How does a small helical protein hold on to a surface where acidic side chains sit right beside greasy ones? Carboxylates are costly to pull out of water without a partner, while leucines and valines favor being covered. A mostly helical site on an MmcQ/YjbR family DNA-binding protein poses this problem for a 66-residue minibinder. All structures and outcomes here come from computer models, and none is measured.

The target sequence: MADWYDVARIAAALPETDEQTPRTWRVRKKRIAWERPLRKADLAALGADAPTGDILGVRVSDEGVKLALVADDPAVYFTTPHFDGYPIVLIRLAAIEPDELEELVTEAWLTQAPATLVEKFLADVQ

The starting binder: NEELEAYERAEPIVEQLLQKYAEEGPSSSGKRRLRFLLRYYFHLQRTIERARREEEEEEEEEEEEQ

The binder's first helix lies along the target from Ala115 to Gln126. Its second helix crosses the target's Glu100 to Thr111 and reaches Ser61, Asp62 and Val65. Each round makes substitutions in the parent, the best design so far.

Does Q16N outperform the starting design? Yes, it is predicted to bind better. On the binder's first helix, Gln16 only grazes the target's Gln126, and so does Asn16, which has the same amide on a shorter stalk. The contacts do not explain the gain, but Q16N becomes part of the parent.

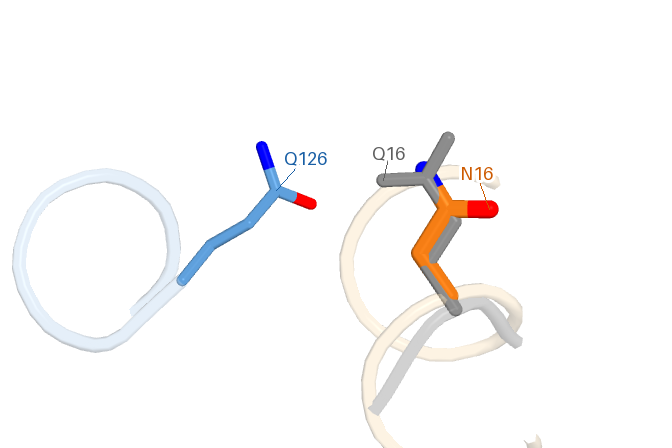
Q16N beside target Gln126, with the old side chain in gray, the new one in orange and the target residue in blue. These views use one predicted model apiece and draw its polar contacts as dashes; only those that persist from model to model count as bonds in the text.

Does E2Y/E3M improve affinity? No, predicted affinity drops sharply. At the start of the first helix, Tyr2 rests against the target's Thr116, which Glu2 only brushed, while Met3 stays as marginal to target Ala115 as Glu3 was. Elsewhere, the binder's Ala10 and Phe36 lose their respective contacts with target Glu119 and Glu100. Those losses may outweigh the local gain, and the pair is dropped.

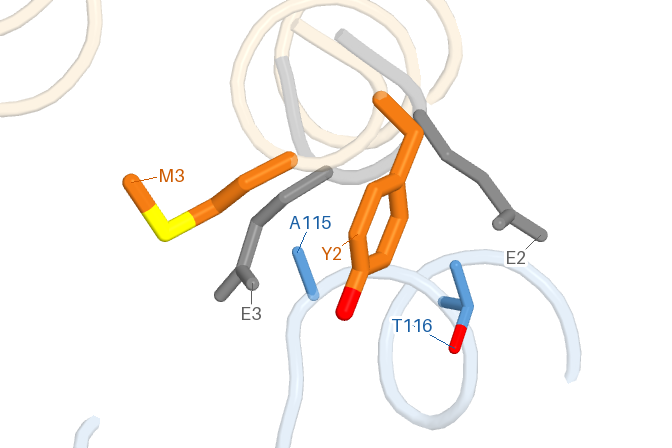
E2Y/E3M with target Ala115 and Thr116.

Is complex formation favored or disfavored by F36R? Strongly disfavored, in the model. Phe36, on the binder's second helix, lies against the target's Glu100 and Glu103. Arg36 meets Glu103 and Glu107 instead, but forms no salt bridge with either. Glutamates have hydrocarbon stems as well as charged tips, and a flat ring may cover those better. The parent keeps phenylalanine.

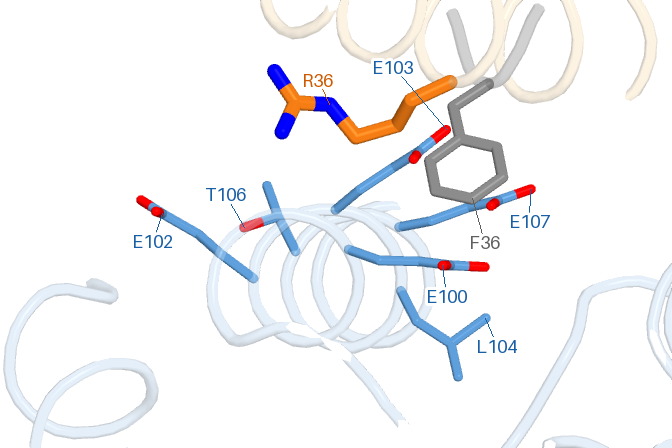
F36R among target residues including Glu100, Glu103, Leu104 and Glu107.

Would Y21W be preferred over the parent? No, the parent is predicted to bind far better. Tyr21 on the first helix just reaches the target's Val125, whereas Trp21 makes no consistent contact with the target. Losing so faint a touch hardly explains so large a fall.

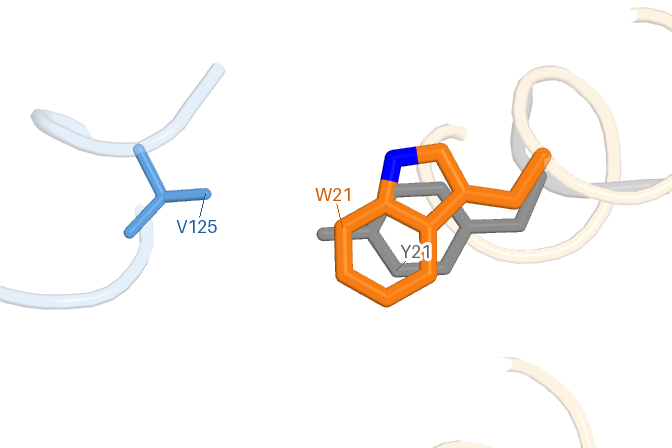
Y21W near target Val125.

Does Y7V strengthen binding? No, modelled binding gets much weaker. Tyr7 on the first helix sits against the target's Ala115, and with valine there the binder cannot be placed reliably. Valine's short reach and poor fit to helices are both plausible causes.

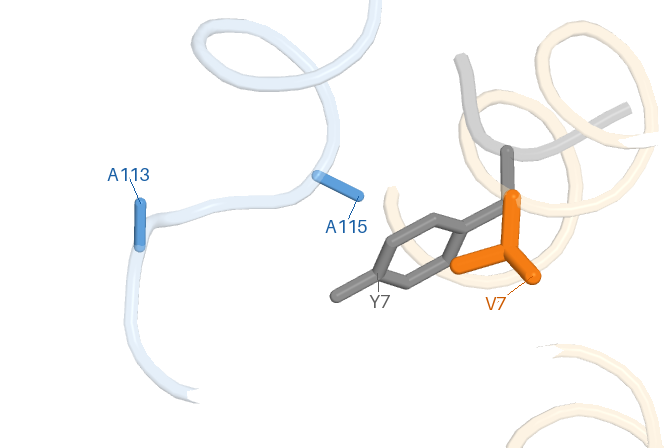
Y7V with target Ala113 and Ala115.

How does predicted affinity change with E2L/L17Y? It falls steeply. In the parent's first helix, Glu2 skims target Thr116, and Leu17 nestles against target Val125 and Gln126. The variant has no trustworthy binding geometry to compare. Tyrosine may be too bulky for the leucine's place, but the two substitutions cannot be judged separately.

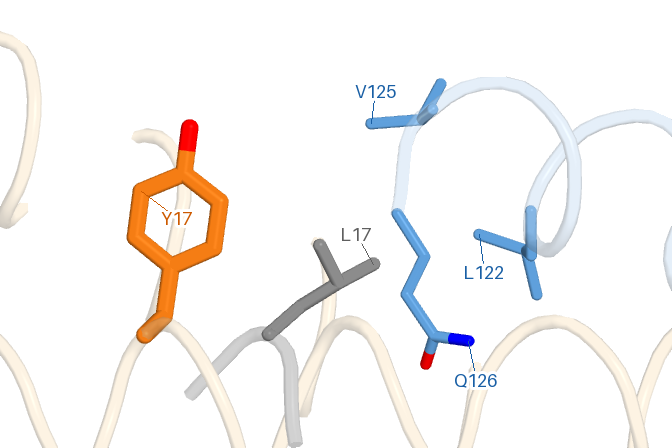
L17Y with target Leu122, Val125 and Gln126, the variant overlaid on the earlier design's pose.

Is it fair to say that A10G/S29E beats the parent? No, it is predicted to do far worse. The binder's Ala10 contacts target Glu119, while its Ser29, on the second helix, has no regular partner on the target. The model settles on no convincing complex for the variant. Glycine could loosen the first helix, and an extra glutamate could be unwelcome near an acidic surface.

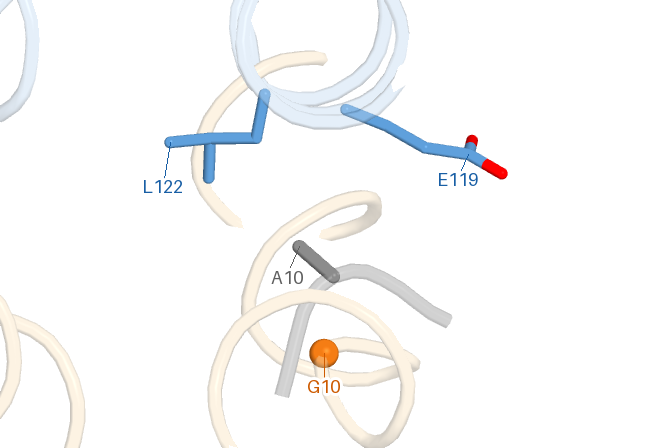
A10G with target Glu119 and Leu122, the variant superimposed on the earlier design's pose.

Is affinity any better with R39E/R46Q? No, computed affinity plunges. On the second helix, Arg39 leans on target Val65 and forms a salt bridge with target Glu107, while Arg46 pairs with target Asp62. The variant's placement is uncertain, but reversing one charge and erasing the other probably sacrifices both bridges and sets acid against acid.

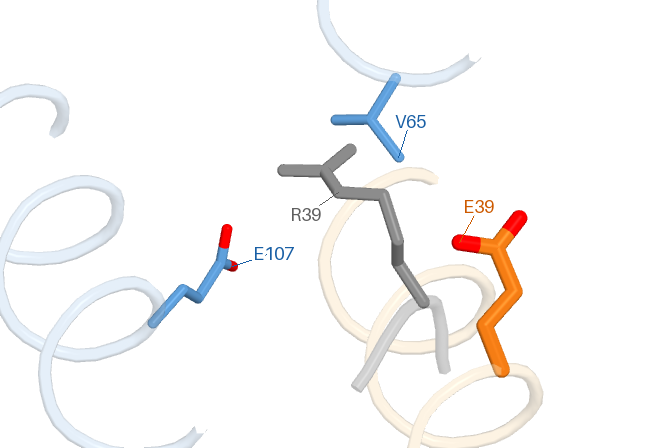
R39E with target Val65 and Glu107.

Does R9W/R33M favor or disfavor the complex? It heavily disfavors it in the prediction. The binder's Arg9 makes a salt bridge from the first helix to target Glu119, and its Arg33 lightly touches target Glu103 from the second. No dependable arrangement emerges for the variant. Neither replacement is charged, so the loss of attraction to these acids is a likely factor.

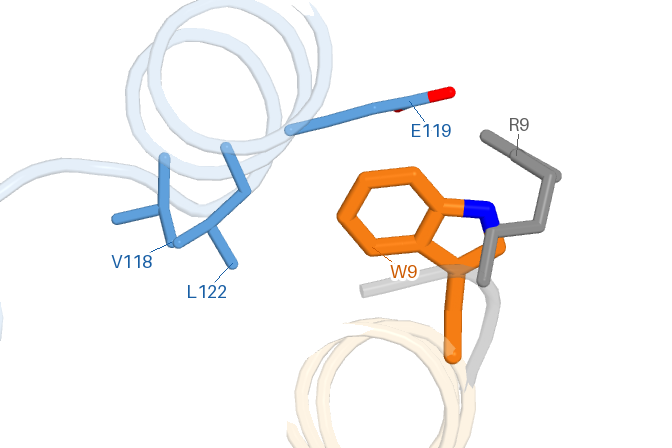
R9W with target Val118, Glu119 and Leu122.

Would I13L/H43W be the better choice for engaging the target? Yes, it is predicted to bind better. On the first helix, Leu13 keeps isoleucine's contacts with target Leu122, Ala123 and Gln126 and adds a backbone hydrogen bond to Gln126. On the second, Trp43 covers target Ser61 and Thr111 as histidine did, with a broader ring.

Other binder residues gain too: Asn16 hydrogen-bonds to target Gln126, Arg33 settles against target Glu103, and Phe36 reaches target Leu104. This suggests that both helices seat more snugly, though neither substitution can take the credit alone. Both join Q16N in the new parent.

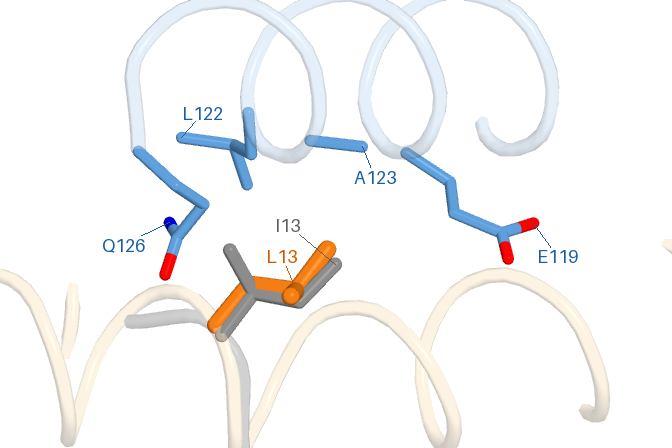
I13L with target Glu119, Leu122, Ala123 and Gln126.

Does A6H/Y40F tighten binding? No, predicted binding stays about the same. His6 on the first helix retains alanine's contacts with target Ala115 and Thr116 and adds a hydrogen bond to target Glu119. Phe40 on the second lies on target Leu110 and Thr111, just as tyrosine did. With no net benefit, the parent stands.

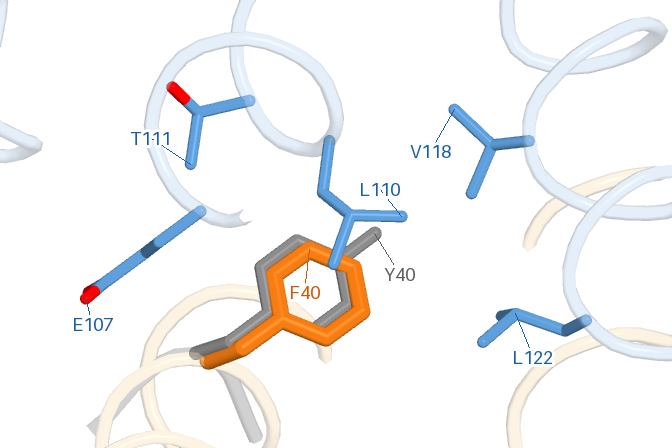
Y40F among target residues including Glu107, Leu110 and Thr111.

What happens to predicted affinity with L13S? It falls a long way. Ser13 still touches target Leu122 and keeps the backbone hydrogen bond to target Gln126, but it gives up leucine's close fit against Ala123 and Gln126. The binder's Asn16 also loses its hydrogen bond. A small polar side chain apparently cannot fill this largely nonpolar spot.

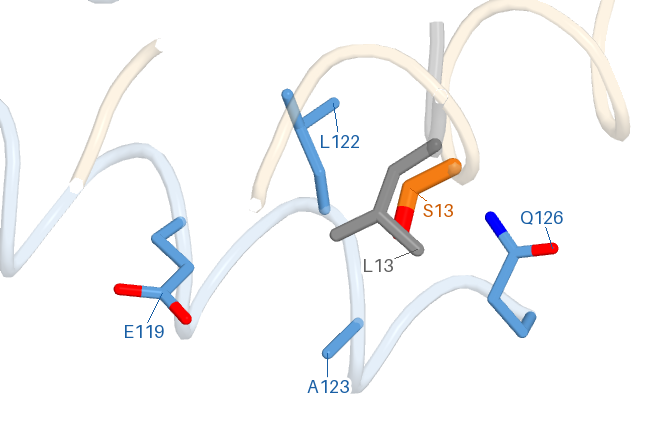
L13S with target Glu119, Leu122, Ala123 and Gln126.

Does L13M/W43Y outperform the parent? No, it falls far short in the model. Met13 trades leucine's partners for target Glu119, while Tyr43 stays on target Ser61 and Thr111 and hydrogen-bonds to the latter's backbone. The whole binder shifts: its Arg32 bridges to target Glu102 and its Arg33 reaches target Leu122 and Ala123, but its Glu3 and Ala6 lose their hold around target Ala115. The new contacts seem a poor exchange for the old seating, whichever substitution drives the move.

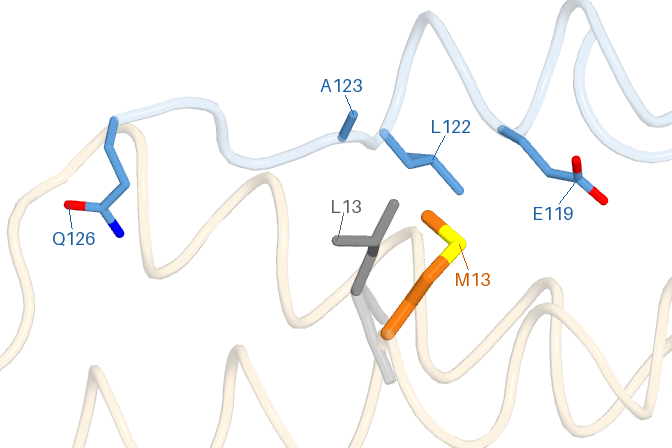
L13M with target Glu119, Leu122, Ala123 and Gln126.

Can Y7R/L13R raise affinity? No, expected affinity drops markedly. Arg7 still meets target Ala115, and the binder's Glu3 gains a hydrogen bond to that residue's backbone. Arg13, however, keeps only target Ala123, while the binder's Val14 leaves target Leu122 and its Asn16 loses the bond to target Gln126. A charge probably suits this patch badly, although the change at position 7 may contribute.

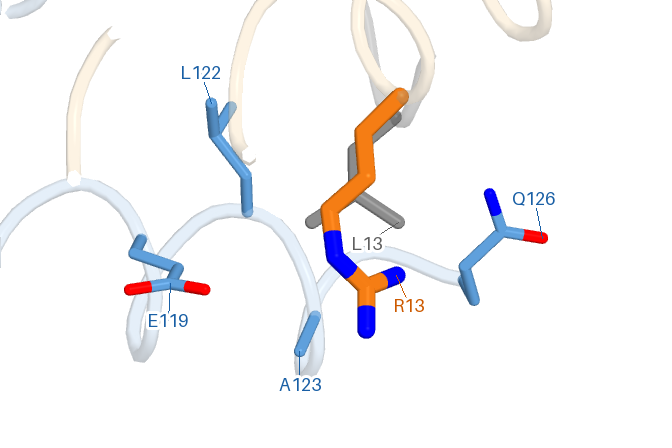
L13R with target Glu119, Leu122, Ala123 and Gln126.

Is complex formation helped or hindered by A6H/R33I? Neither, as the prediction is essentially unchanged. His6 again adds a hydrogen bond to target Glu119, while Ile33 only brushes target Glu103, where arginine lay closely. The binder's Phe36 swaps target Glu100 and Leu104 for Glu107 and Leu110. These effects may be small or may cancel, and the parent is retained.

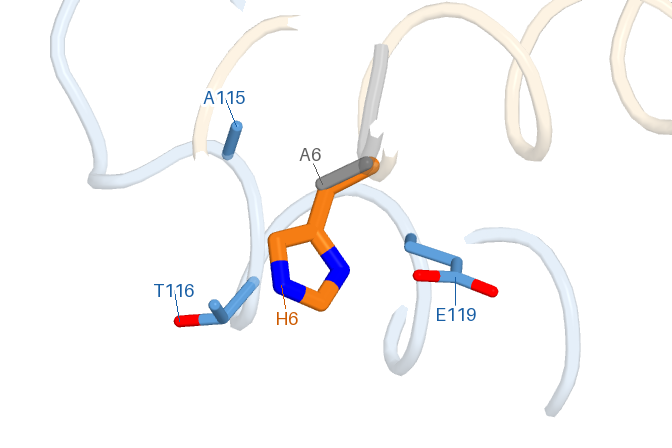
A6H with target Ala115, Thr116 and Glu119.

Would Y40F alone be preferred over the parent? No, neither is predicted to bind better. Both rings rest on target Leu110 and Thr111, which suggests that the tyrosine's hydroxyl contributes little. Tyr40 stays in the binder.

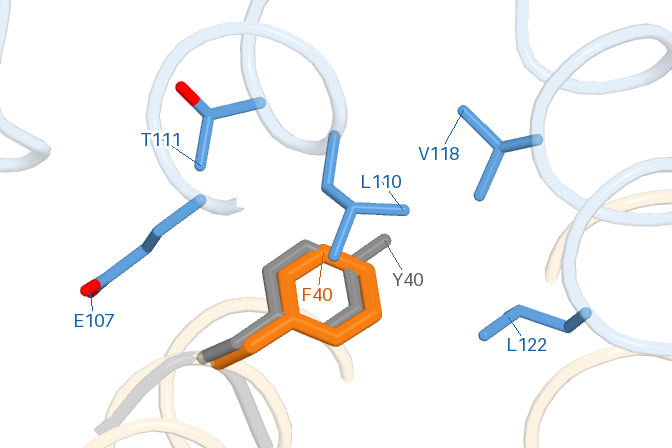
Y40F with target Glu107, Leu110, Thr111, Val118 and Leu122.

The best design overall carries I13L/Q16N/H43W. It is predicted to bind far better than the starting binder, and its interface is modelled with confidence.

Its sequence: NEELEAYERAEPLVENLLQKYAEEGPSSSGKRRLRFLLRYYFWLQRTIERARREEEEEEEEEEEEQ

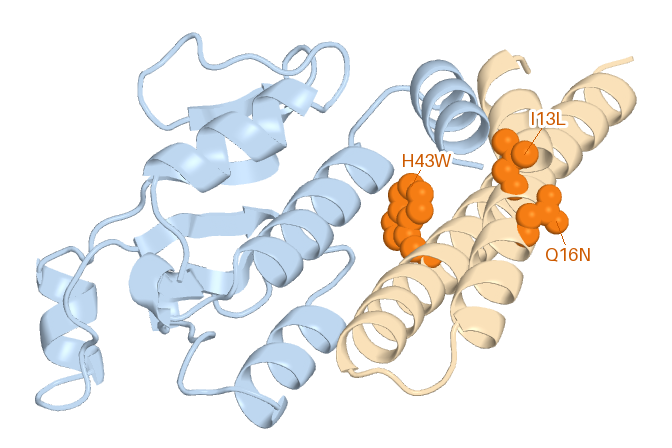
The final complex, with the target in pale blue, the binder in pale orange and the side chains that differ from the start as orange spheres.

So what does this target want? Along the binder's first helix, the predictions favor aliphatic side chains over the target's Leu122, Ala123 and Val125, supplied by Leu13, Val14 and Leu17. They also prefer asparagine to glutamine at binder position 16, beside target Gln126, and tyrosine to valine at 7, against target Ala115. On the second helix they favor a row of rings: Phe36 over target Glu100, Glu103 and Leu104, tyrosine or phenylalanine at 40 over target Leu110 and Thr111, and Trp43, whose gain is seen only together with Leu13. Around these, the binder's Arg9, Arg39 and Arg46 pair with the target's Glu119, Glu107 and Asp62.

The predictions argue against serine at binder position 13, tryptophan at 21 and arginine at 36, despite the acids nearby. With less certainty, since the substitutions come in pairs, they also discourage removing the bridging arginines, putting methionine or arginine at 13, glycine at 10 or tyrosine at 17, and making positions 2 and 3 greasy. An extra hydrogen bond is no guarantee of progress: the favored design keeps its nonpolar contacts and salt bridges in place on both helices at once.